# Interface edits in a minibinder against a mycobacterial nitroreductase

The starting design was a 66-residue, three-helix minibinder against a deazaflavin-dependent nitroreductase family protein from Mycobacteriaceae. All structures and effects on binding were predicted by computer, not measured in a laboratory.

Target sequence: MTQPPDIETTKAFNVKVADEFRANDGKVGAFEGNELLLLTTTGAKSGEPRLSPLSCKRIDGKLVVIGGYGGADVNPAWVHNLRANPRAHVELGCESFDVTARELLGDERESILPKVIAIAPQFADFQANVSRVIPIFELDKA

Starting design: MTLEEARERFALFFEIYLDALKELGKKLSKRDIEYFEKGARLNASAMIQFMLDFLEMASNGYYYYQ

This is the structural model for those sequences.
């Protein structure tokens, strides 16, 4: 069972990534080759804004985010937050906009998986090596 | 992306994490190492062609922070 880093360290890491993101028009060297966004969700328990830097994918003209969490066996907090409140805020490049998150489930999830694997081949290995179904969300611009 | 580019990006990612630990007065834990090792292995296995090139460097060149 692989556990993610502790919450305090994760928050400090996220702040450093967000600072570089905002200073460089959405570009962060550690994420080069990936399109990165900053997702601000409403904490499911606290109600407070929670900022998470995430790689995103563009599939059929939609923004998609994936809860791979580096192979950890628990969902990242932003998954729980979006399930409780699907409204969120996105920073992407130099743009900011609100979204409504929609979890892709059942047949819809199955139909999009080949496209996810085509652009993110590591997804199949991550899914095979975690004890959970890795969540997939579409972020629909409000 | 080449194996060298992937290694360089992981090093940048990991340095941000080390800076966060330093700021909080914390040390790299066994839990942290296990997390980063799993992520690195899964990414490496998805890049079979890069792994063949990597085997020439395997004795020393695949450690990200130990």
């Amino acid at each position: 069972m692989t556990q993610p880093p502790d919450i305090e360290t994760t928050k400090a890491f996220n702040v450093k990534v967000a600072d570089e993101f905002r200073a460089n028009d959405g570009k962060v060297g550690a994420f080069e080759g990936n399109e990165l966004l900053l997702l601000t969700t409403t904490g499911a328990k606290s109600g407070e804004p929670r900022l998470s830097p995430l790689s995103c994918k563009r599939i059929d003209g939609k923004l998609v985010v994936i809860g791979g969490y580096g192979g950890a066996d628990v969902n990242p907090a932003w998954v729980h937050n979006l399930r409780a409140n699907p409204r969120a805020h996105v920073e992407l490049g130099c743009e900011s906009f609100d979204v409504t998150a929609r979890e892709l489930l059942g047949d819809e999830r199955e139909s999009i998986l080949p496209k996810v694997i085509a652009i993110a081949p590591q997804f199949a290995d991550f899914q095979a090596n975690v004890s959970r179904v890795i969540p997939i969300f579409e972020l629909d611009k409000a | 992306m080449t194996l060298e580019e992937a290694r360089e990006r992981f090093a940048l990612f990991f340095e941000i994490y080390l800076d966060a630990l330093k700021e909080l007065g914390k040390k790299l834990s066994k839990r942290d190492i296990e997390y980063f090792e799993k992520g690195a292995r899964l990414n490496a296995s998805a890049m079979i062609q890069f792994m063949l090139d990597f085997l020439e460097m395997a004795s020393n060149g695949y450690y990200y922070y130990q």

Binder helix 1 lay along the target's N-terminal helix, with Phe13, Ile16, Tyr17 and Ala20 gathered around target Phe13. Binder Glu23 formed a salt bridge with target Lys16, and binder Lys26 with target Asp6 and Glu8. Helix 2 and the following residues reached the target's N-terminus and the area around its Phe126.

## The flanks of helix 2 and the end of helix 3

The first step, F13I/K26V/G39M/L42V, came out far behind the starting design in the prediction. The variant could not be placed reliably, so its contacts were unknown. Valine could not keep Lys26's salt bridges, and smaller side chains at 13 and 42 may have covered the target's phenylalanines less well.

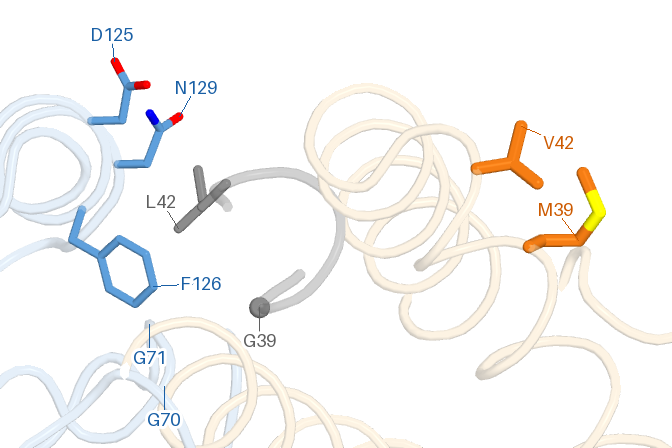
L42V and G39M laid onto the earlier pose near target Gly70, Phe126 and Asn129, with old side chains gray, new ones orange and target residues blue. Dashes in these pictures mark polar contacts in a single prediction; some don't hold up in repeat predictions, and the text doesn't count them.

L24N/D32E/N60D was predicted to strengthen binding greatly and became the best design so far. Asn24 traded leucine's packing for a hydrogen bond to the backbone of target Glu8, and the longer Glu32 reached target Pro5. Position 60, previously without a stable partner, now hydrogen-bonded to target Tyr69 and the Ala77 backbone. Asp60 may have anchored helix 3, but the whole pose shifted and no edit was tested alone.

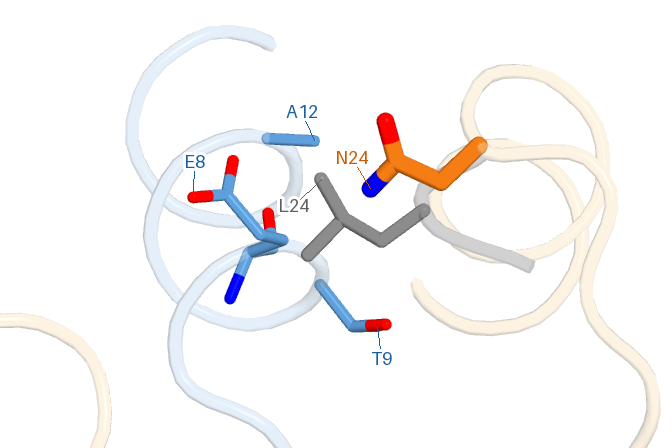
L24N beside target Glu8, Thr9 and Ala12.

## Helix 1 and the C-terminal tail

M1N/L21H/G61Y was predicted to be neutral and was not kept. Position 1 stayed off the interface, His21 lay against target Thr9 as leucine had, and Tyr61 met target Pro4. Gains and losses along helix 1 may have cancelled out.

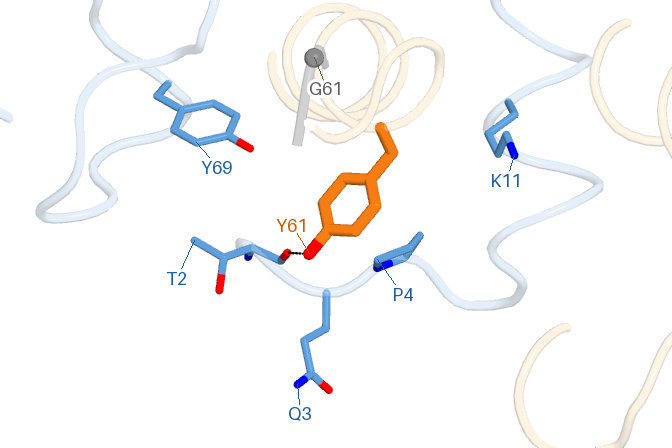
G61Y near target Pro4 and Tyr69, with the old binder overlaid.

With Y17R/E23A/E32L, predicted binding was much weaker, and no dependable pose emerged. The edits removed a ring resting on target Thr9 and Phe13, along with the salt bridge to target Lys16. Either loss could have contributed.

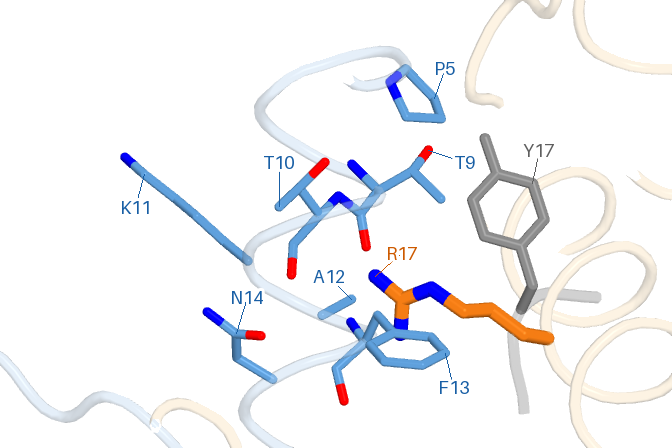
Y17R laid onto the earlier pose near target Thr9 and Phe13.

K26N/Y63P came out level in the prediction and was set aside. Asn26 gave up the salt bridge to target Asp6, and Pro63 lost tyrosine's contacts with target Pro4 and Ile7, suggesting that neither interaction was essential.

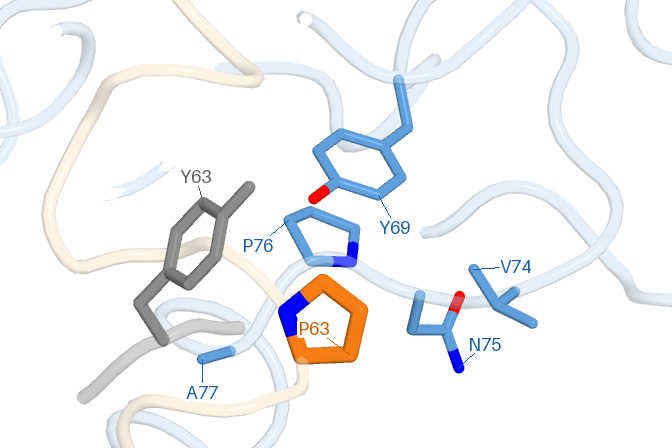
Y63P near target Tyr69 and Pro76, with the old binder overlaid.

K26R/Y65T left the modelled interaction about as strong and was not retained. Arg26 preserved the charge pairing with target Asp6 and added a hydrogen bond to target Thr9, while Thr65 lost only a glancing contact with target Lys45.

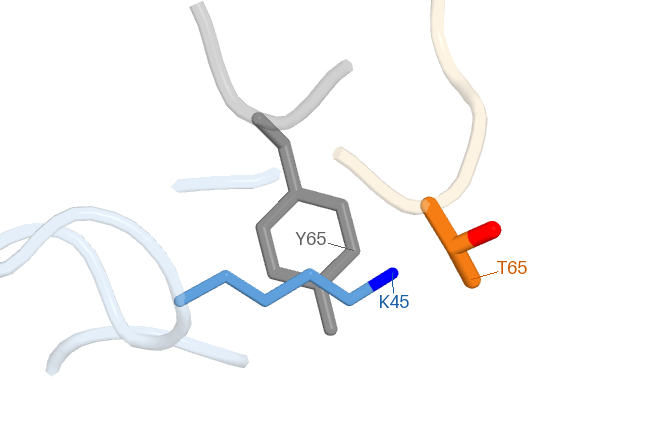
Y65T near target Lys45, with the old binder overlaid.

## Helices 1 and 3 around target Phe13 and Phe31

Y35G/L52H was predicted to be strongly deleterious. His52 kept leucine's contacts with target Phe31 and Asn34 and even hydrogen-bonded to the latter, but a polar ring may suit Phe31 poorly. Tyr35 had only grazed the target, so any cost of glycine more likely came from loosening helix 2.

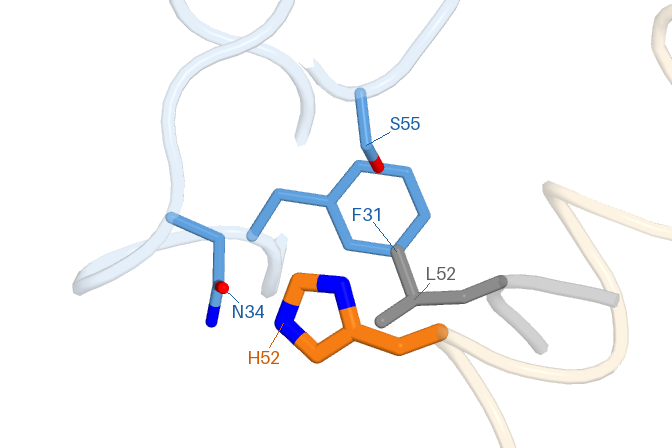
L52H beside target Phe31 and Asn34.

L52F/F54Y also fell far behind in the prediction. Position 52 moved from target Phe31 and Asn34 to Leu36 and Ser55, and position 54 from target Phe13 to Pro5. The pose shifted and binder Arg9 lost its salt bridge, suggesting that the larger side chains did not fit the earlier arrangement.

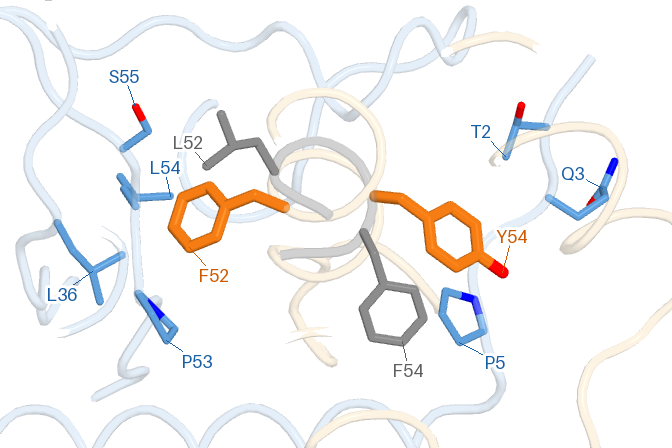
L52F and F54Y with target Pro5, Leu36 and Ser55.

D19N/D53E/Y64R made little difference to predicted binding and was not adopted. Asn19 still touched target Lys16 and Glu53 still touched target Gly70, as might be expected of conservative edits. Arg64 exchanged contact with target Arg50 for a hydrogen bond to target Tyr69.

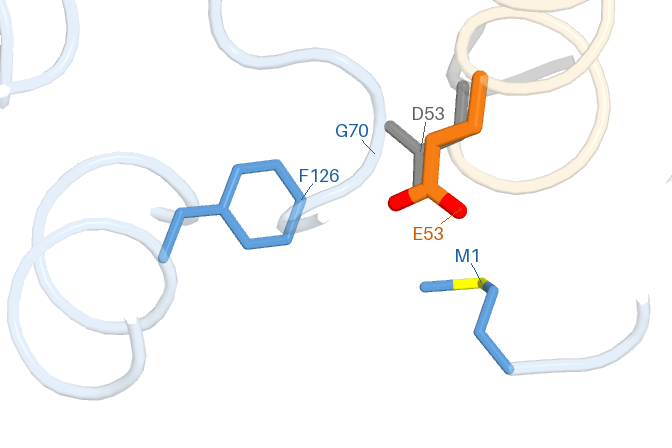
D53E among target Met1, Gly70 and Phe126.

After I16F/A58S, the modelled interaction got much weaker. Phe16 kept isoleucine's partners and also reached target Glu20, while position 58 left target Phe13 for Thr10. Binder Leu12 and Glu23 each lost packing. Added bulk or polarity around target Phe13 may have disturbed a close fit.

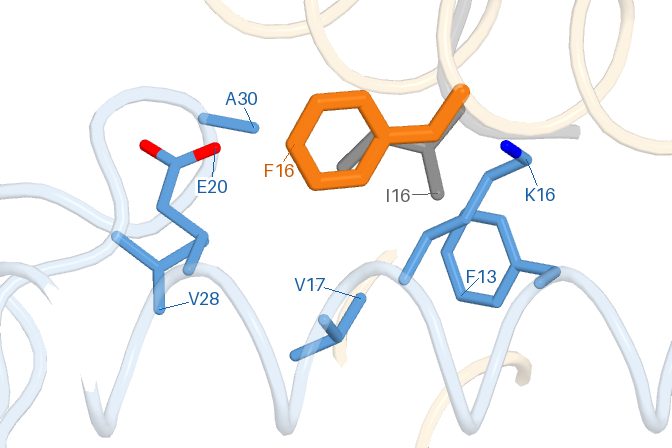
I16F beside target Phe13, Lys16, Val17 and Glu20.

D53N/L55Y was predicted to weaken binding. Asn53 stayed on target Gly70, while Tyr55 extended leucine's contacts to target Val17 and Leu54 and formed backbone hydrogen bonds. Binder Ser59 and Asp60 each lost a hydrogen bond, but neutral steps had lost those too, so the contacts did not explain the result.

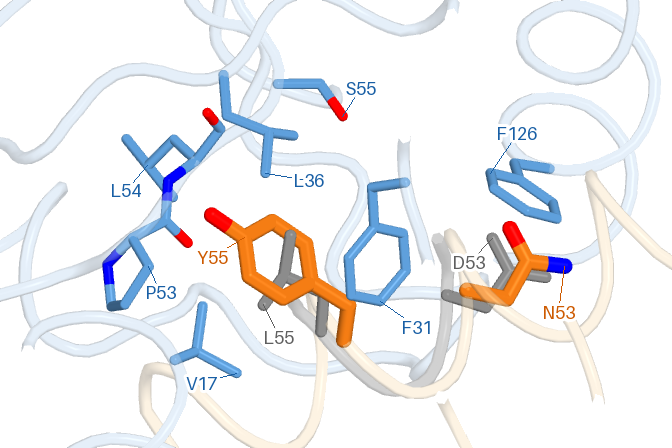
L55Y and D53N with target Val17, Phe31, Pro53 and Leu54.

## Charged positions along the interface

R9E/F13W/E23Y/E32I made predicted binding far weaker, and the pose became uncertain. Arg9 had paired with target Glu32, which a glutamate would probably repel, and Tyr23 could not maintain the salt bridge to target Lys16. The bulk of Trp13 may have added strain.

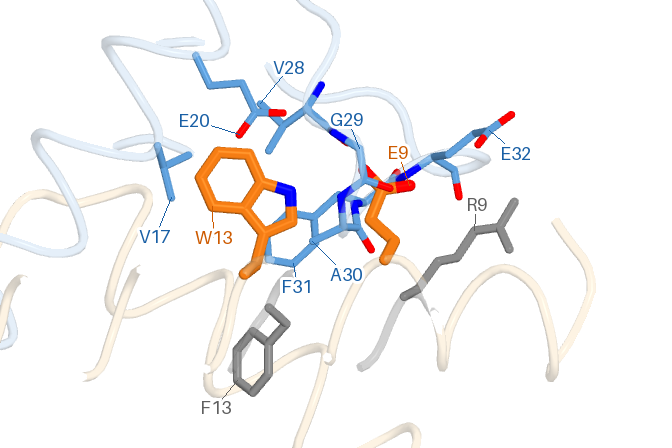
R9E and F13W laid onto the earlier pose near target Phe31 and Glu32.

Y17Q/E23R/M51F/E56R came out far behind in the prediction, again without a reliable placement. Arg23 put a positive charge where target Lys16 had met an acid. Glu56 had hydrogen-bonded to the backbone of target Tyr69 and Gly70, an arrangement arginine was unlikely to reproduce. The altered packing residues at 17 and 51 could also have mattered.

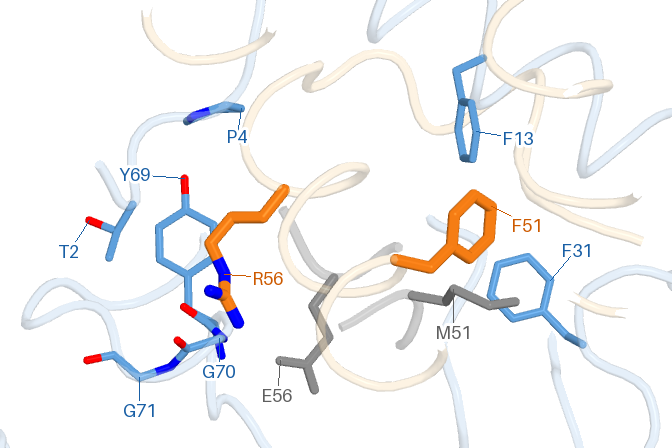
E56R and M51F laid onto the earlier pose near target Phe31, Tyr69 and Gly70.

E23K/Y63E was predicted to be deleterious. Lys23 lost contact with target Lys16, whereas Glu63 left target Pro4 and Ile7 and found a salt bridge with Arg50. Because position 63 had already tolerated proline, the charge reversal at 23 was the likelier cause.

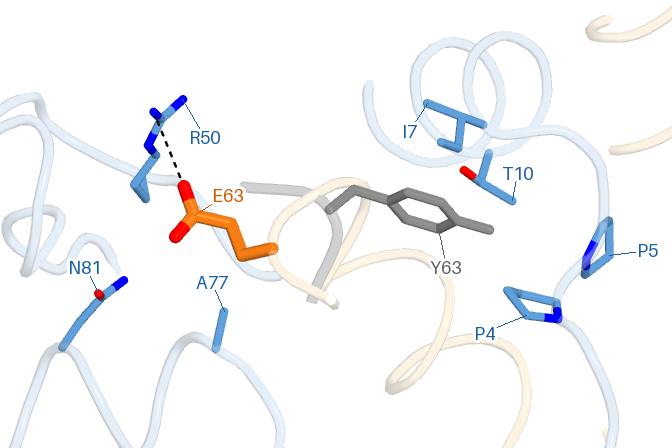
Y63E with target Pro4, Ile7, Arg50 and Ala77.

## Helix 3 and the adjoining loop

For L52A/L55H/Y63I, predicted binding was much weaker. Ala52 no longer reached the target, His55 kept target Phe31 but lost Leu36, and Ile63 moved to target Arg50. Binder Met51 also left target Ala30 and Phe31, consistent with a hydrophobic cluster coming apart.

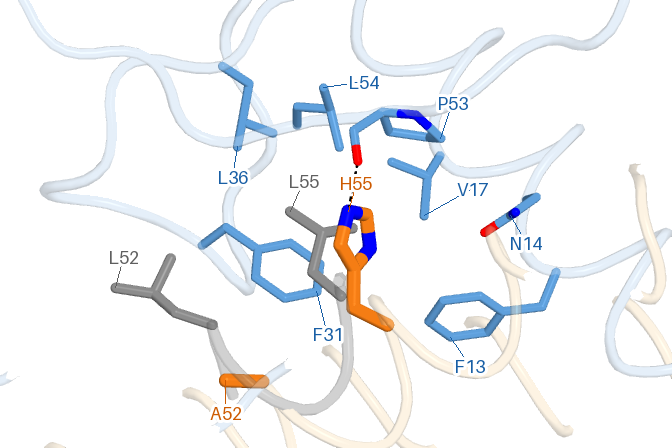
L55H and L52A with target Phe31, Leu36 and Pro53.

F10Y/Y62N was predicted to weaken binding greatly. Position 10 had no lasting target contact before or after, and position 62 only marginal ones. The pose nevertheless shifted, and binder Arg9 lost target Ala30 and Glu32. Contacts at the edited sites did not explain why.

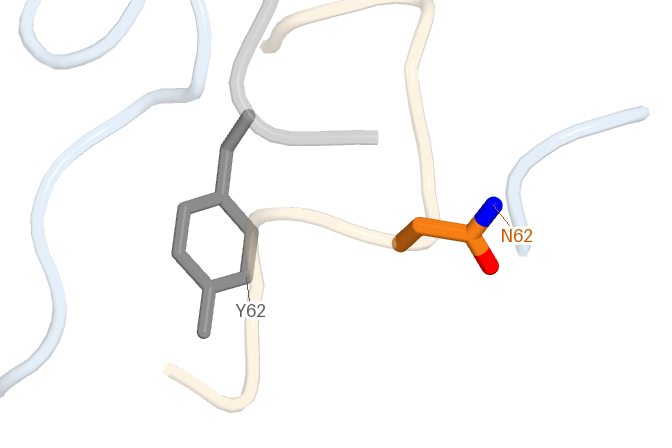
Y62N with the old binder overlaid and no target residue near enough to draw.

E56W/M57E/S59L/D60V came out behind in the prediction. Trp56 found new contacts around target Gly67, but Glu57 lost most of methionine's packing, and Leu59 and Val60 lost hydrogen bonds to the target. Polar side chains probably suited these exposed backbone groups better.

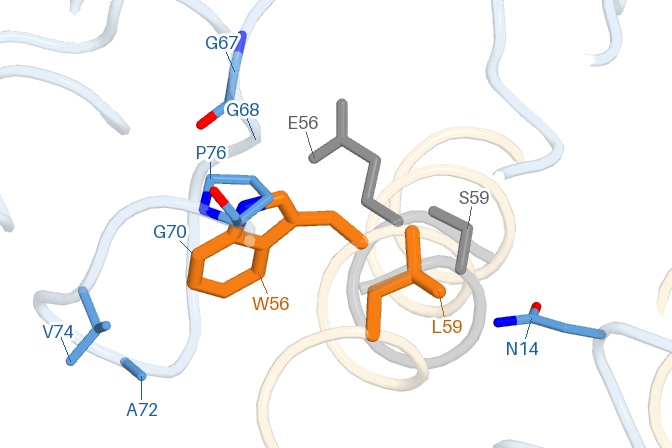
E56W and S59L with target Asn14, Gly67, Gly68 and Pro76.

## Around the target's N-terminal segment

L21A/I33R was predicted to be beneficial and became the best design so far. Ala21 drew back from target Thr9, and position 33 remained off the interface. Binder Phe13 regained target Phe31, and binder Tyr17 hydrogen-bonded to the backbone of target Asp6. The smaller alanine may have let helix 1 settle, although an indirect effect of Arg33 was also possible.

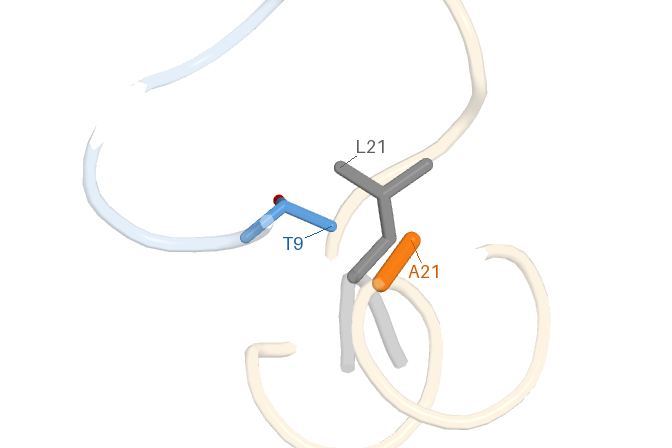
L21A beside target Thr9.

With F10Y/Y35L/G61A/Y62N, the modelled interaction got stronger, and the edits were kept. Leu35 retained contact with target Pro5, Ala61 brushed the target's N-terminal segment, and Asn62 settled against target Lys11, while Tyr10 stayed off the interface. Binder Phe50 and Phe54 picked up target Met1. F10Y/Y62N had been strongly deleterious in the earlier prediction, so its effect apparently depended on the accompanying edits or the newly acquired L21A/I33R.

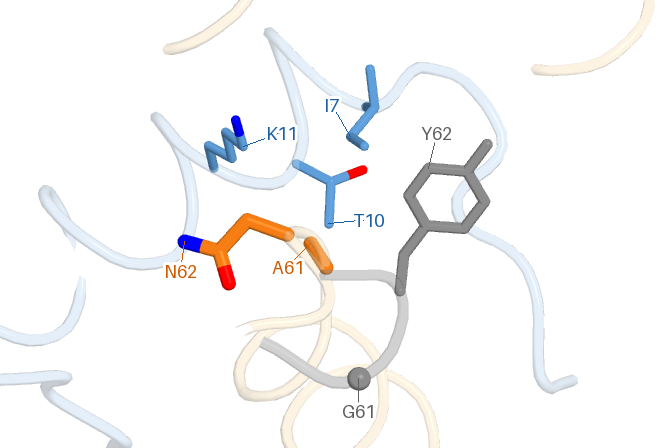
Y62N and G61A near target Ile7, Thr10 and Lys11, with the old binder overlaid.

## The complete interface

The best design overall carried F10Y/L21A/L24N/D32E/I33R/Y35L/N60D/G61A/Y62N. It came out far ahead of the start in the prediction, with a confidently modelled interface.

Final design: MTLEEARERYALFFEIYLDAAKENGKKLSKRERELFEKGARLNASAMIQFMLDFLEMASDANYYYQ

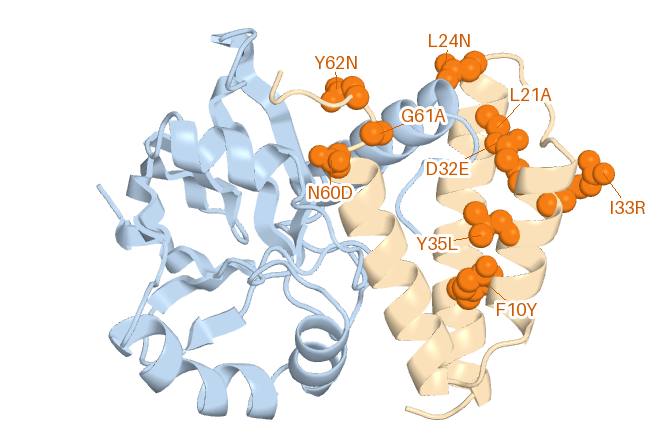
The final complex, with the target pale blue, the binder pale orange and side chains that differ from the start as orange spheres.

The predictions favored a close-fitting hydrophobic surface over target Phe13 and Phe31. The binder supplied it with aromatic residues at 13, 17 and 54, together with Ile16, Met51, Leu52, Leu55 and a small Ala58. Around this core they favored complementary charges, with binder Arg9 facing target Glu32 and binder Glu23 facing target Lys16. Binder Glu56, Ser59 and Asp60 provided polar groups for the target's backbone, while positions 26 and 63 to 65 were more permissive.

Because edits always came in groups, these preferences remain inferences. The predictions argued against removing the acid at 23, reversing the charge at 9, replacing the leucines at 52 and 55, enlarging core side chains, or making positions 56, 59 and 60 hydrophobic, even when an edit brought new contacts.